A cysteine on one of the target's helices sits at the heart of this binding site, in a nonpolar patch bordered by acidic loop residues and several arginines. The target is an anti-sigma factor antagonist from Streptomyces, and the binder is a 93-residue minibinder.

Target sequence: MPETHEPSAPAPAAGPTVLALPGEIDLATVPALSARLDALTARPRPDLVLDLRPTEFIDCAGLGVLCRARNRVLARRGRLRLVTDSARFLRMLRVTGLGGVFEVQPRLPDLPAGTYSRC

Starting binder: SELRYVLLPEKGLVVYIFFEDVPEEEAEKITEFVEKEIEKLASLSPKEVKKILSKVQKRIQKELPENVLVFFAMMPKNGKPPKLMEAIFSLQN

Predicted complex (target, then binder):
């Protein structure tokens, strides 16, 4: 029984964890989201992408949970990216003093090719 | 842009209102509208206010012009209205 005939892929560099956040990021939804983000950032060098394009609303609690996730990522020498092109969200970051705090981009990053043994 | 505060201290509520290119008279009317809306919370306990805070914020935001943003927050235990950044970070704990 040749269980080893399949080539073992080289251990791929883990691609980013991508989490879409549809709907509302607010006081009612933040406790569950915070627990998820704490788990996703409880590793060395977490690489997290939060897709906010389906996000319809965010309040101060939501901004706080994003700030918490960023602080956890930076403490572990990882990377946090937010994905949105929402002018309202970008204005919200500016007026709250967070304009340069987050790495924000309009589209998801290209996924690394390291999920296959060939590139 | 201009920042104003509306406080309901007995409920532990602070409301931040950001105005971008809004004339003073319109800003005063908007502030009065927000004050009237949060007075509707006067019969609720601080705990009850906390539970509905985001729903109230969302409802009020929908009635405001696009160049006006509101944020609701609970006051910290020391009773002083925080700067907005302090309020955002304090919610993490």
């Amino acid at each position: 029984m040749p269980e080893t005939h399949e080539p073992s892929a080289p251990a791929p560099a883990a691609g980013p964890t991508v989490l879409a956040l549809p709907g509302e990021i607010d006081l009612a939804t933040v406790p569950a989201l915070s627990a998820r983000l704490d788990a996703l950032t409880a590793r060395p060098r977490p690489d997290l992408v939060l897709d906010l394009r389906p996000t319809e609303f965010i309040d101060c609690a939501g901004l706080g949970v994003l700030c918490r996730a960023r602080n956890r990522v930076l403490a572990r020498r990882g990377r946090l990216r937010l994905v949105t092109d929402s002018a309202r969200f970008l204005r919200m970051l500016r007026v709250t003093g967070l304009g340069g705090v987050f790495e924000v981009q309009p589209r998801l990053p290209d996924l690394p090719a390291g999920t296959y043994s060939r590139c | 842009s201009e920042l104003r505060y509306v406080l309901l201290p007995e409920k532990g509520l602070v409301v931040y209102i950001f105005f971008e290119d809004v004339p003073e008279e319109e800003a005063e009317k908007i502030t009065e509208f927000v004050e009237k809306e949060i007075e509707k919370l006067a019969s609720l306990s601080p705990k009850e206010v906390k539970k509905i805070l985001s729903k109230v914020q969302k409802r009020i935001q929908k009635e405001l012009p696009e160049n006006v943003l509101v944020f609701f927050a609970m006051m910290p235990k020391n009773g002083k209205p925080p700067k907005l950044m302090e309020a955002i970070f304090s919610l993490q704990n």

The cysteine is the target's C60, which the binder meets with its third strand and third helix. Each variant is compared with the incumbent, the best design up to that point. All structures and outcomes here are computed, and none comes from an experiment.

The binder's F71, on the third strand, rests against target C60, L63, M92 and T96. What does F71W do? It is predicted to be deleterious, and phenylalanine stays. The variant has no reliable placement on the target, so contacts offer no explanation, though the larger ring may not fit the space.

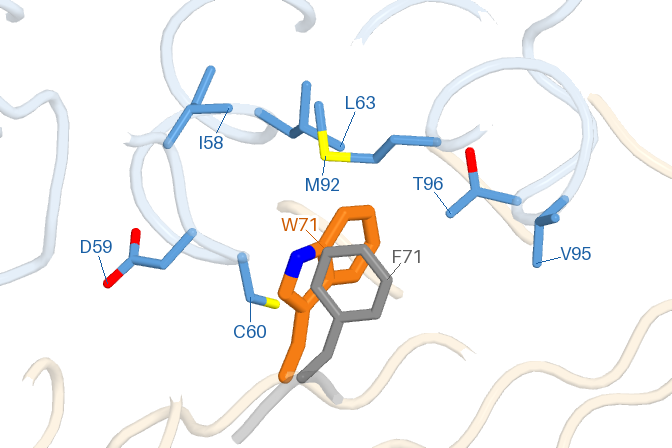
F71W is shown with target C60, L63, M92 and T96, the old side chain in gray, the new one in orange and target residues in blue. Throughout, dashed lines are the polar contacts of just the one model drawn; a bond that most other predictions lack is treated as absent in the text.

What about N93M, at the binder's tail, where asparagine only grazes target R68? The replacement is predicted to be neutral and is not kept. Methionine finds no lasting partner, which suggests that this position is too peripheral to matter much.

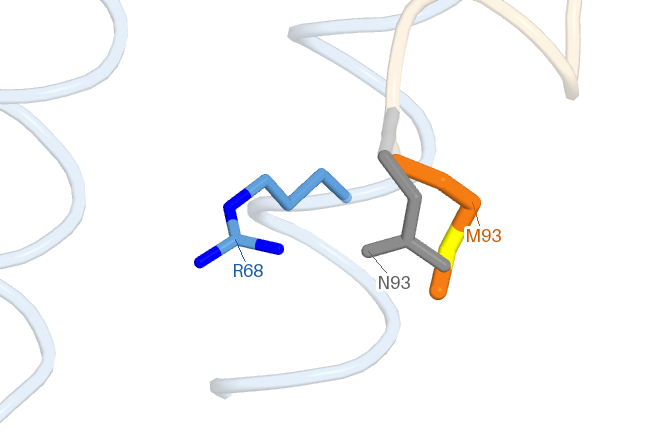
N93M is shown beside target R68.

On the binder's second helix, K50 leans on target L27. How does K50M compare? There is no appreciable predicted change, and the incumbent stands. Methionine touches the same leucine, so lysine's hydrocarbon stem probably already supplies what that contact needs.

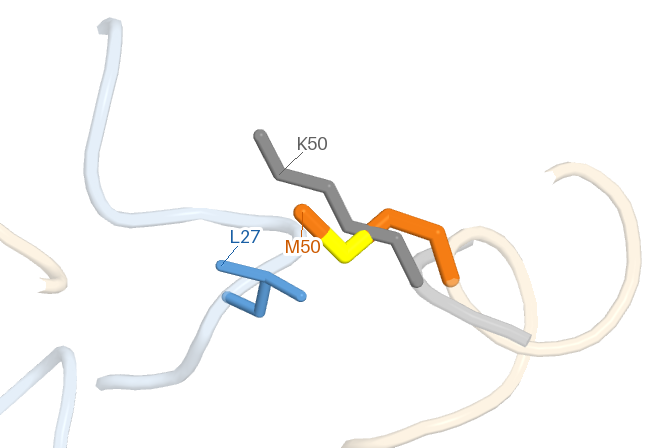
K50M is shown beside target L27.

The binder's L91, on the third helix, touches target C60 and A61. What follows from L91F? The result is a predicted gain, and this variant becomes the incumbent. Phenylalanine keeps both partners and also reaches target L27, plausibly because its broad ring spans the nonpolar surface between the target's helix and loop.

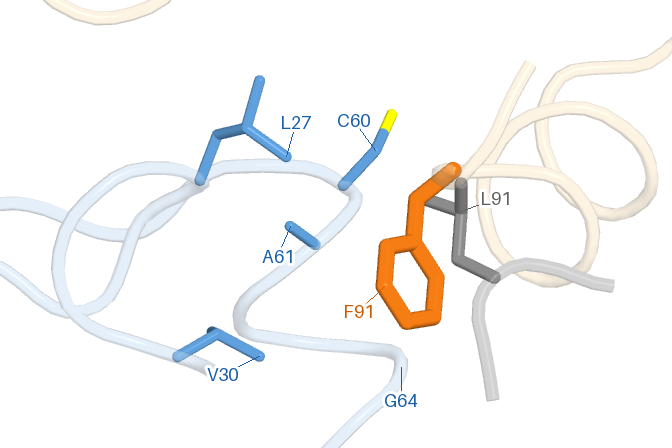
L91F appears with target L27, V30, C60, A61 and G64.

One helical turn earlier, the binder's A87 has no consistent contact with the target. How does A87F fare? It is predicted to be beneficial and is carried forward with L91F. The new ring lies against target C60. Nearby, binder L84 trades target T96 for C60, while binder Q92 adds contact with target C67 and a backbone hydrogen bond to target R68. The ring may fill a gap and reseat the whole helix.

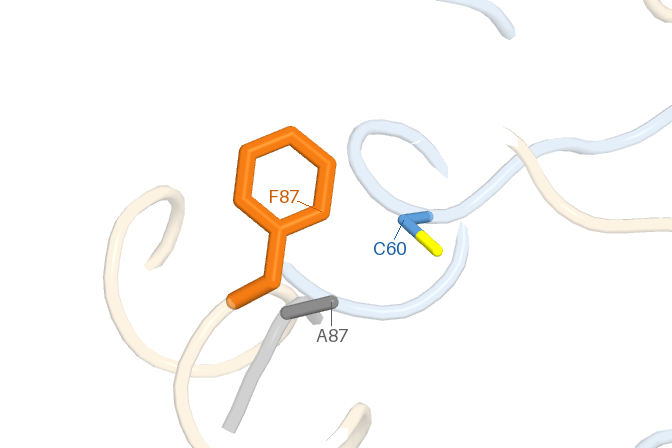
A87F appears with target C60.

The binder's K58, on the second helix, lies against target E24 and F57 and forms a salt bridge with the glutamate. What is the effect of K58W? A large predicted loss leaves the incumbent in place. No dependable model of the complex emerges, but removing the positive charge and adding a bulky ring are both possible causes.

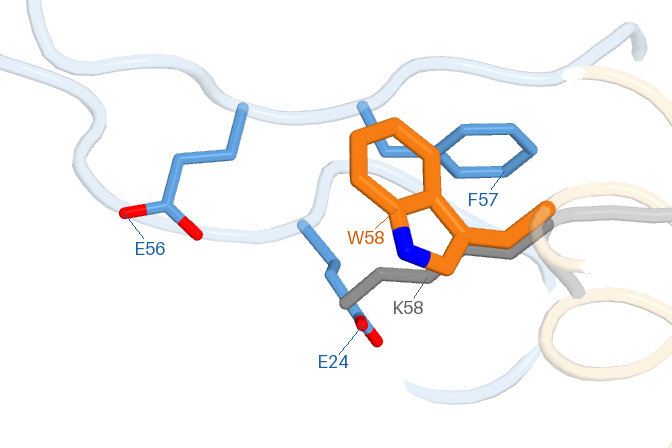
K58W is drawn with target E24, E56 and F57.

What if the same lysine, the partner of target E24 and F57, undergoes K58V? The predicted effect is strongly negative, and the variant is dropped. Its placement is again uncertain. Since small and large nonpolar side chains both fare badly, the missing charge is a likelier explanation than size alone.

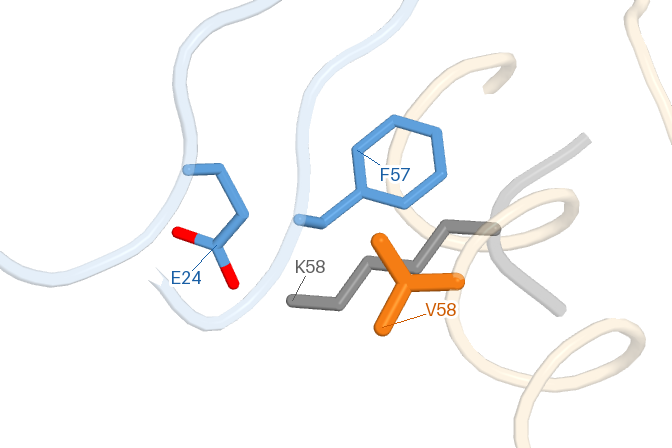
K58V is drawn with target E24 and F57.

Back on the binder's third strand, what does F71T do in place of the ring that meets target C60, L63, M92 and T96? It brings a predicted loss and is discarded. Threonine retains only C60. Elsewhere, binder S54 swaps its hydrogen bonds to target D59 and the L27 backbone for one to D26, binder M74 picks up target L27, and binder F91 leaves target C60. Taken with F71W, this suggests a space sized for phenylalanine, which threonine underfills.

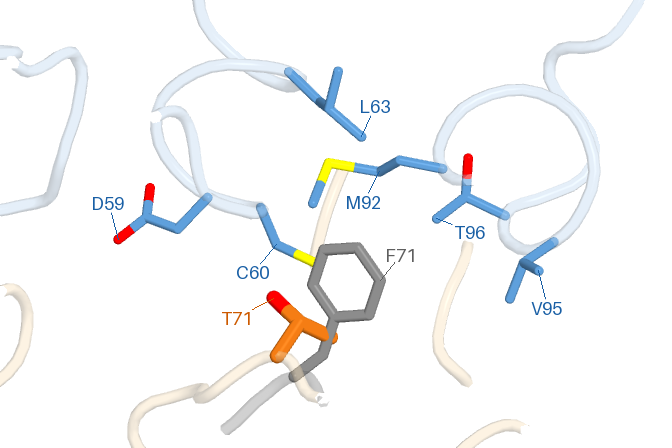
F71T is shown among target C60, L63, M92 and T96.

How does K58R compare with the lysine that touches target F57 and pairs with target E24? The predicted effect is positive, and the replacement joins the incumbent. Arginine preserves those interactions and adds a salt bridge to target E56. Unlike tryptophan and valine it keeps the charge, and its longer reach and broad charged tip probably suit this acidic edge.

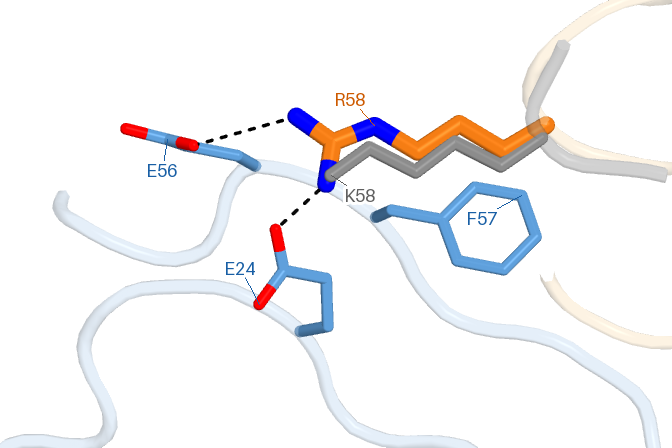
K58R is drawn with target E24, E56 and F57.

The binder's F18, on the second strand, sits against target V95. What comes of F18Q? It is predicted to be strongly deleterious and is set aside. The complex cannot be modelled with confidence, though a polar amide would presumably cover valine poorly.

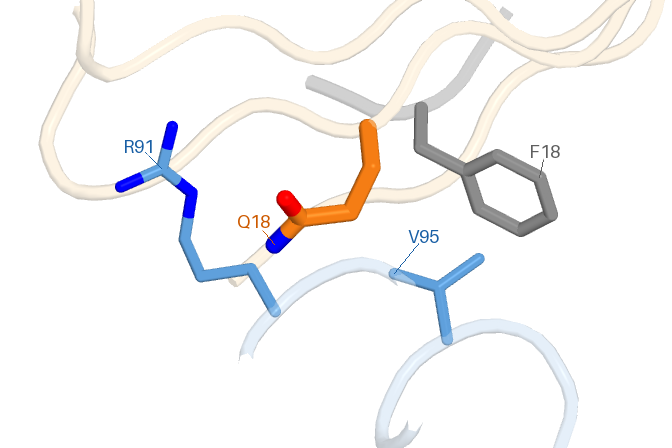
F18Q appears with target R91 and V95.

And what of F18M, at that same contact with target V95? This too is a large predicted loss, so F18 remains. Again there is no trustworthy arrangement to inspect. Nonpolar character alone seems insufficient, and the ring's shape may matter for the interface or for the binder's own fold.

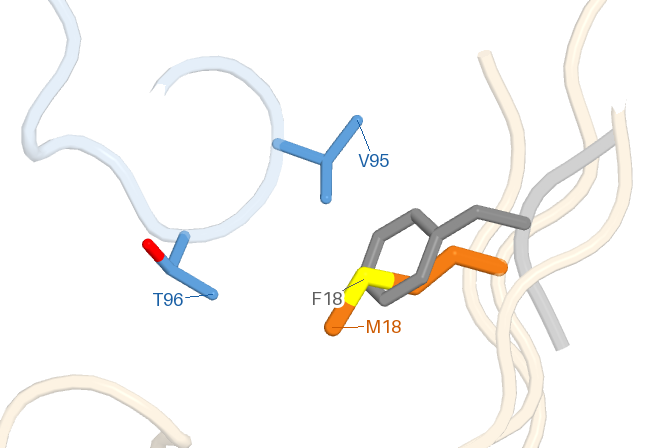
F18M appears with target V95 and T96.

In a binder loop, E66 forms a salt bridge with target R88 and a backbone hydrogen bond to target R91. What happens with E66R? The predicted effect is sharply negative, and glutamate is retained. The variant has no well-defined position on the target, perhaps because the reversed charge repels those arginines.

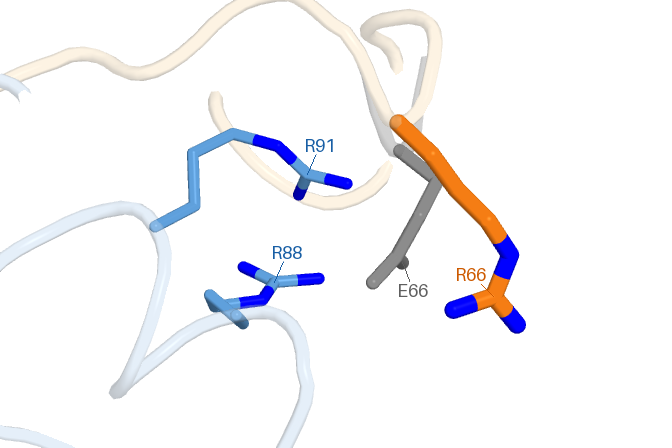
E66R is shown with target R88 and R91.

Another binder loop residue, E20, makes salt bridges with target R91 and R94. How does E20Y turn out? A large predicted loss rules it out. Tyrosine touches target V95 but gives up the salt bridges, and the added nonpolar contact apparently cannot repay the lost charge pairing.

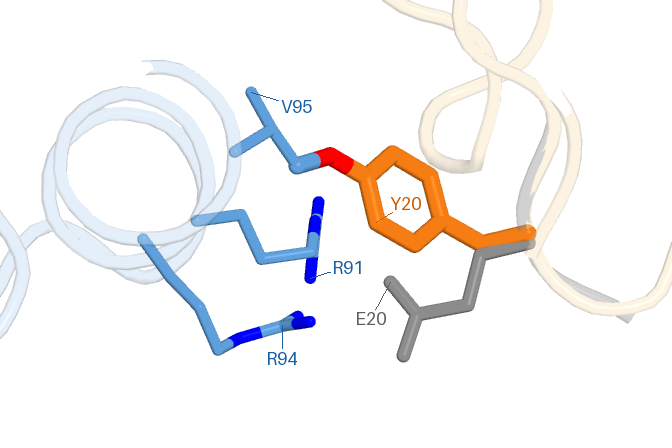
E20Y is shown with target R91, R94 and V95.

At the end of the binder's third helix, Q92 touches target C67 and R68, hydrogen-bonds to target N71, and bonds to R68 through its backbone. What does Q92H do? It is predicted to be highly deleterious, and the incumbent holds. Histidine maintains no stable contact with the target, possibly because its rigid ring cannot fit where flexible glutamine does.

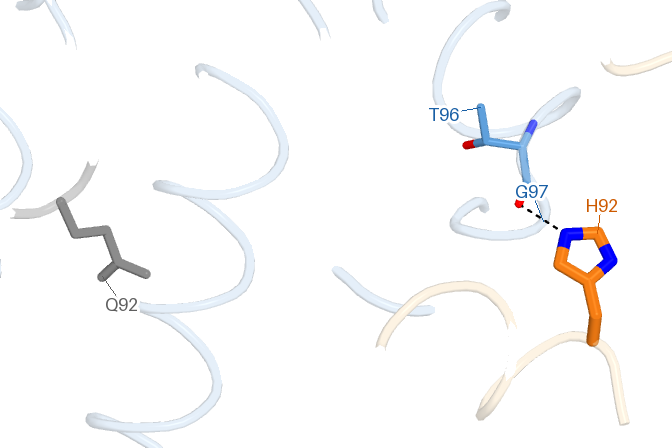
Q92H is shown with target T96 and G97, with the old binder superimposed on the new pose.

What is the result of E66Q, at the loop glutamate that engages target R88 and R91? The predicted loss is large, and the replacement is not adopted. Glutamine keeps the backbone hydrogen bond to target R91 but lacks the salt bridge to R88. Because its shape is so close to glutamate's, this points to the negative charge, in agreement with E66R.

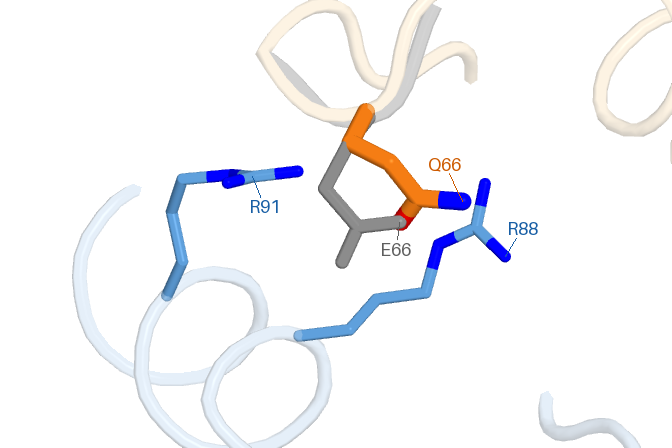
E66Q is drawn with target R88 and R91.

The binder's M85, on the third helix, meets G97 and L98 in a target loop. How does M85R fare? It yields a predicted gain and enters the incumbent. Arginine touches only L98, while binder L84 regains target T96 and binder I88 reaches target L98. No new salt bridge appears, so the benefit may come from the neighbours' packing; arginine's own contacts do not explain it.

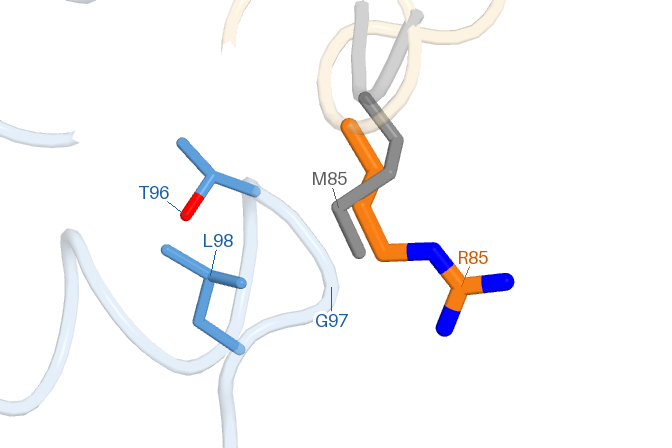
M85R appears with target T96, G97 and L98.

What does Q92S do in place of the glutamine that engages target C67, R68 and N71? It is predicted to be neutral, and glutamine stays. Serine still touches C67 and R68 but loses the hydrogen bonds, and binder R85 parts from target L98. Those bonds therefore seem dispensable, which makes poor fit the likelier problem with histidine.

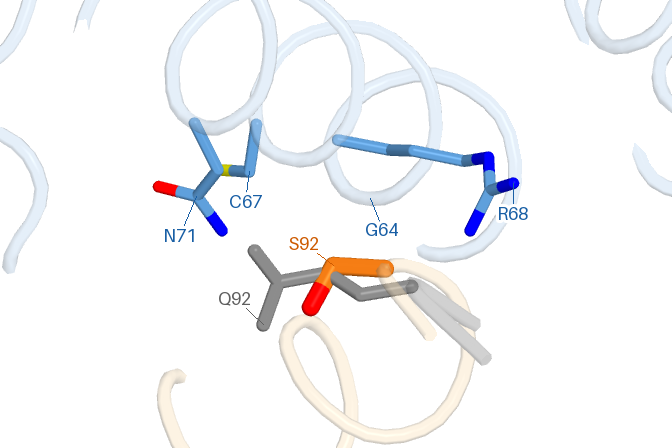
Q92S appears with target G64, C67, R68 and N71.

The best design overall is K58R+M85R+A87F+L91F, a large predicted gain over the start, with a confidently modelled interface.

Final binder: SELRYVLLPEKGLVVYIFFEDVPEEEAEKITEFVEKEIEKLASLSPKEVKKILSKVQRRIQKELPENVLVFFAMMPKNGKPPKLREFIFSFQN

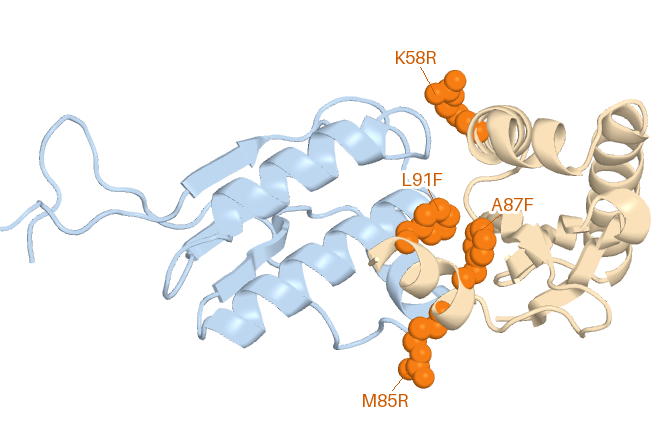
The final complex is shown with the target in pale blue, the binder in pale orange and the side chains that differ from the start as orange spheres.

Against this target, the predictions favor a binder that covers the nonpolar patch around the cysteine. Binder F71, F87, I88 and F91 all converge on target C60, while binder F18 covers target V95. Phenylalanine is preferred to the smaller starting residues at binder positions 87 and 91, and to every alternative tried at 18 and 71.

Around that core, the predictions favor complementary charges: arginine at binder position 58, facing target E24, and glutamates at binder positions 20 and 66, near target R88, R91 and R94. The salt bridges to target E56 and R88 are absent from the final model, so those particular pairings are less certain. Arginine is also favored at binder position 85, perhaps indirectly, while methionine at 50 or 93 and serine at 92 make little difference. The changes to avoid in the binder, by these predictions, are removing or reversing the charges at 20, 58 and 66, giving up the ring at 18, resizing the side chain at 71, and placing histidine at 92.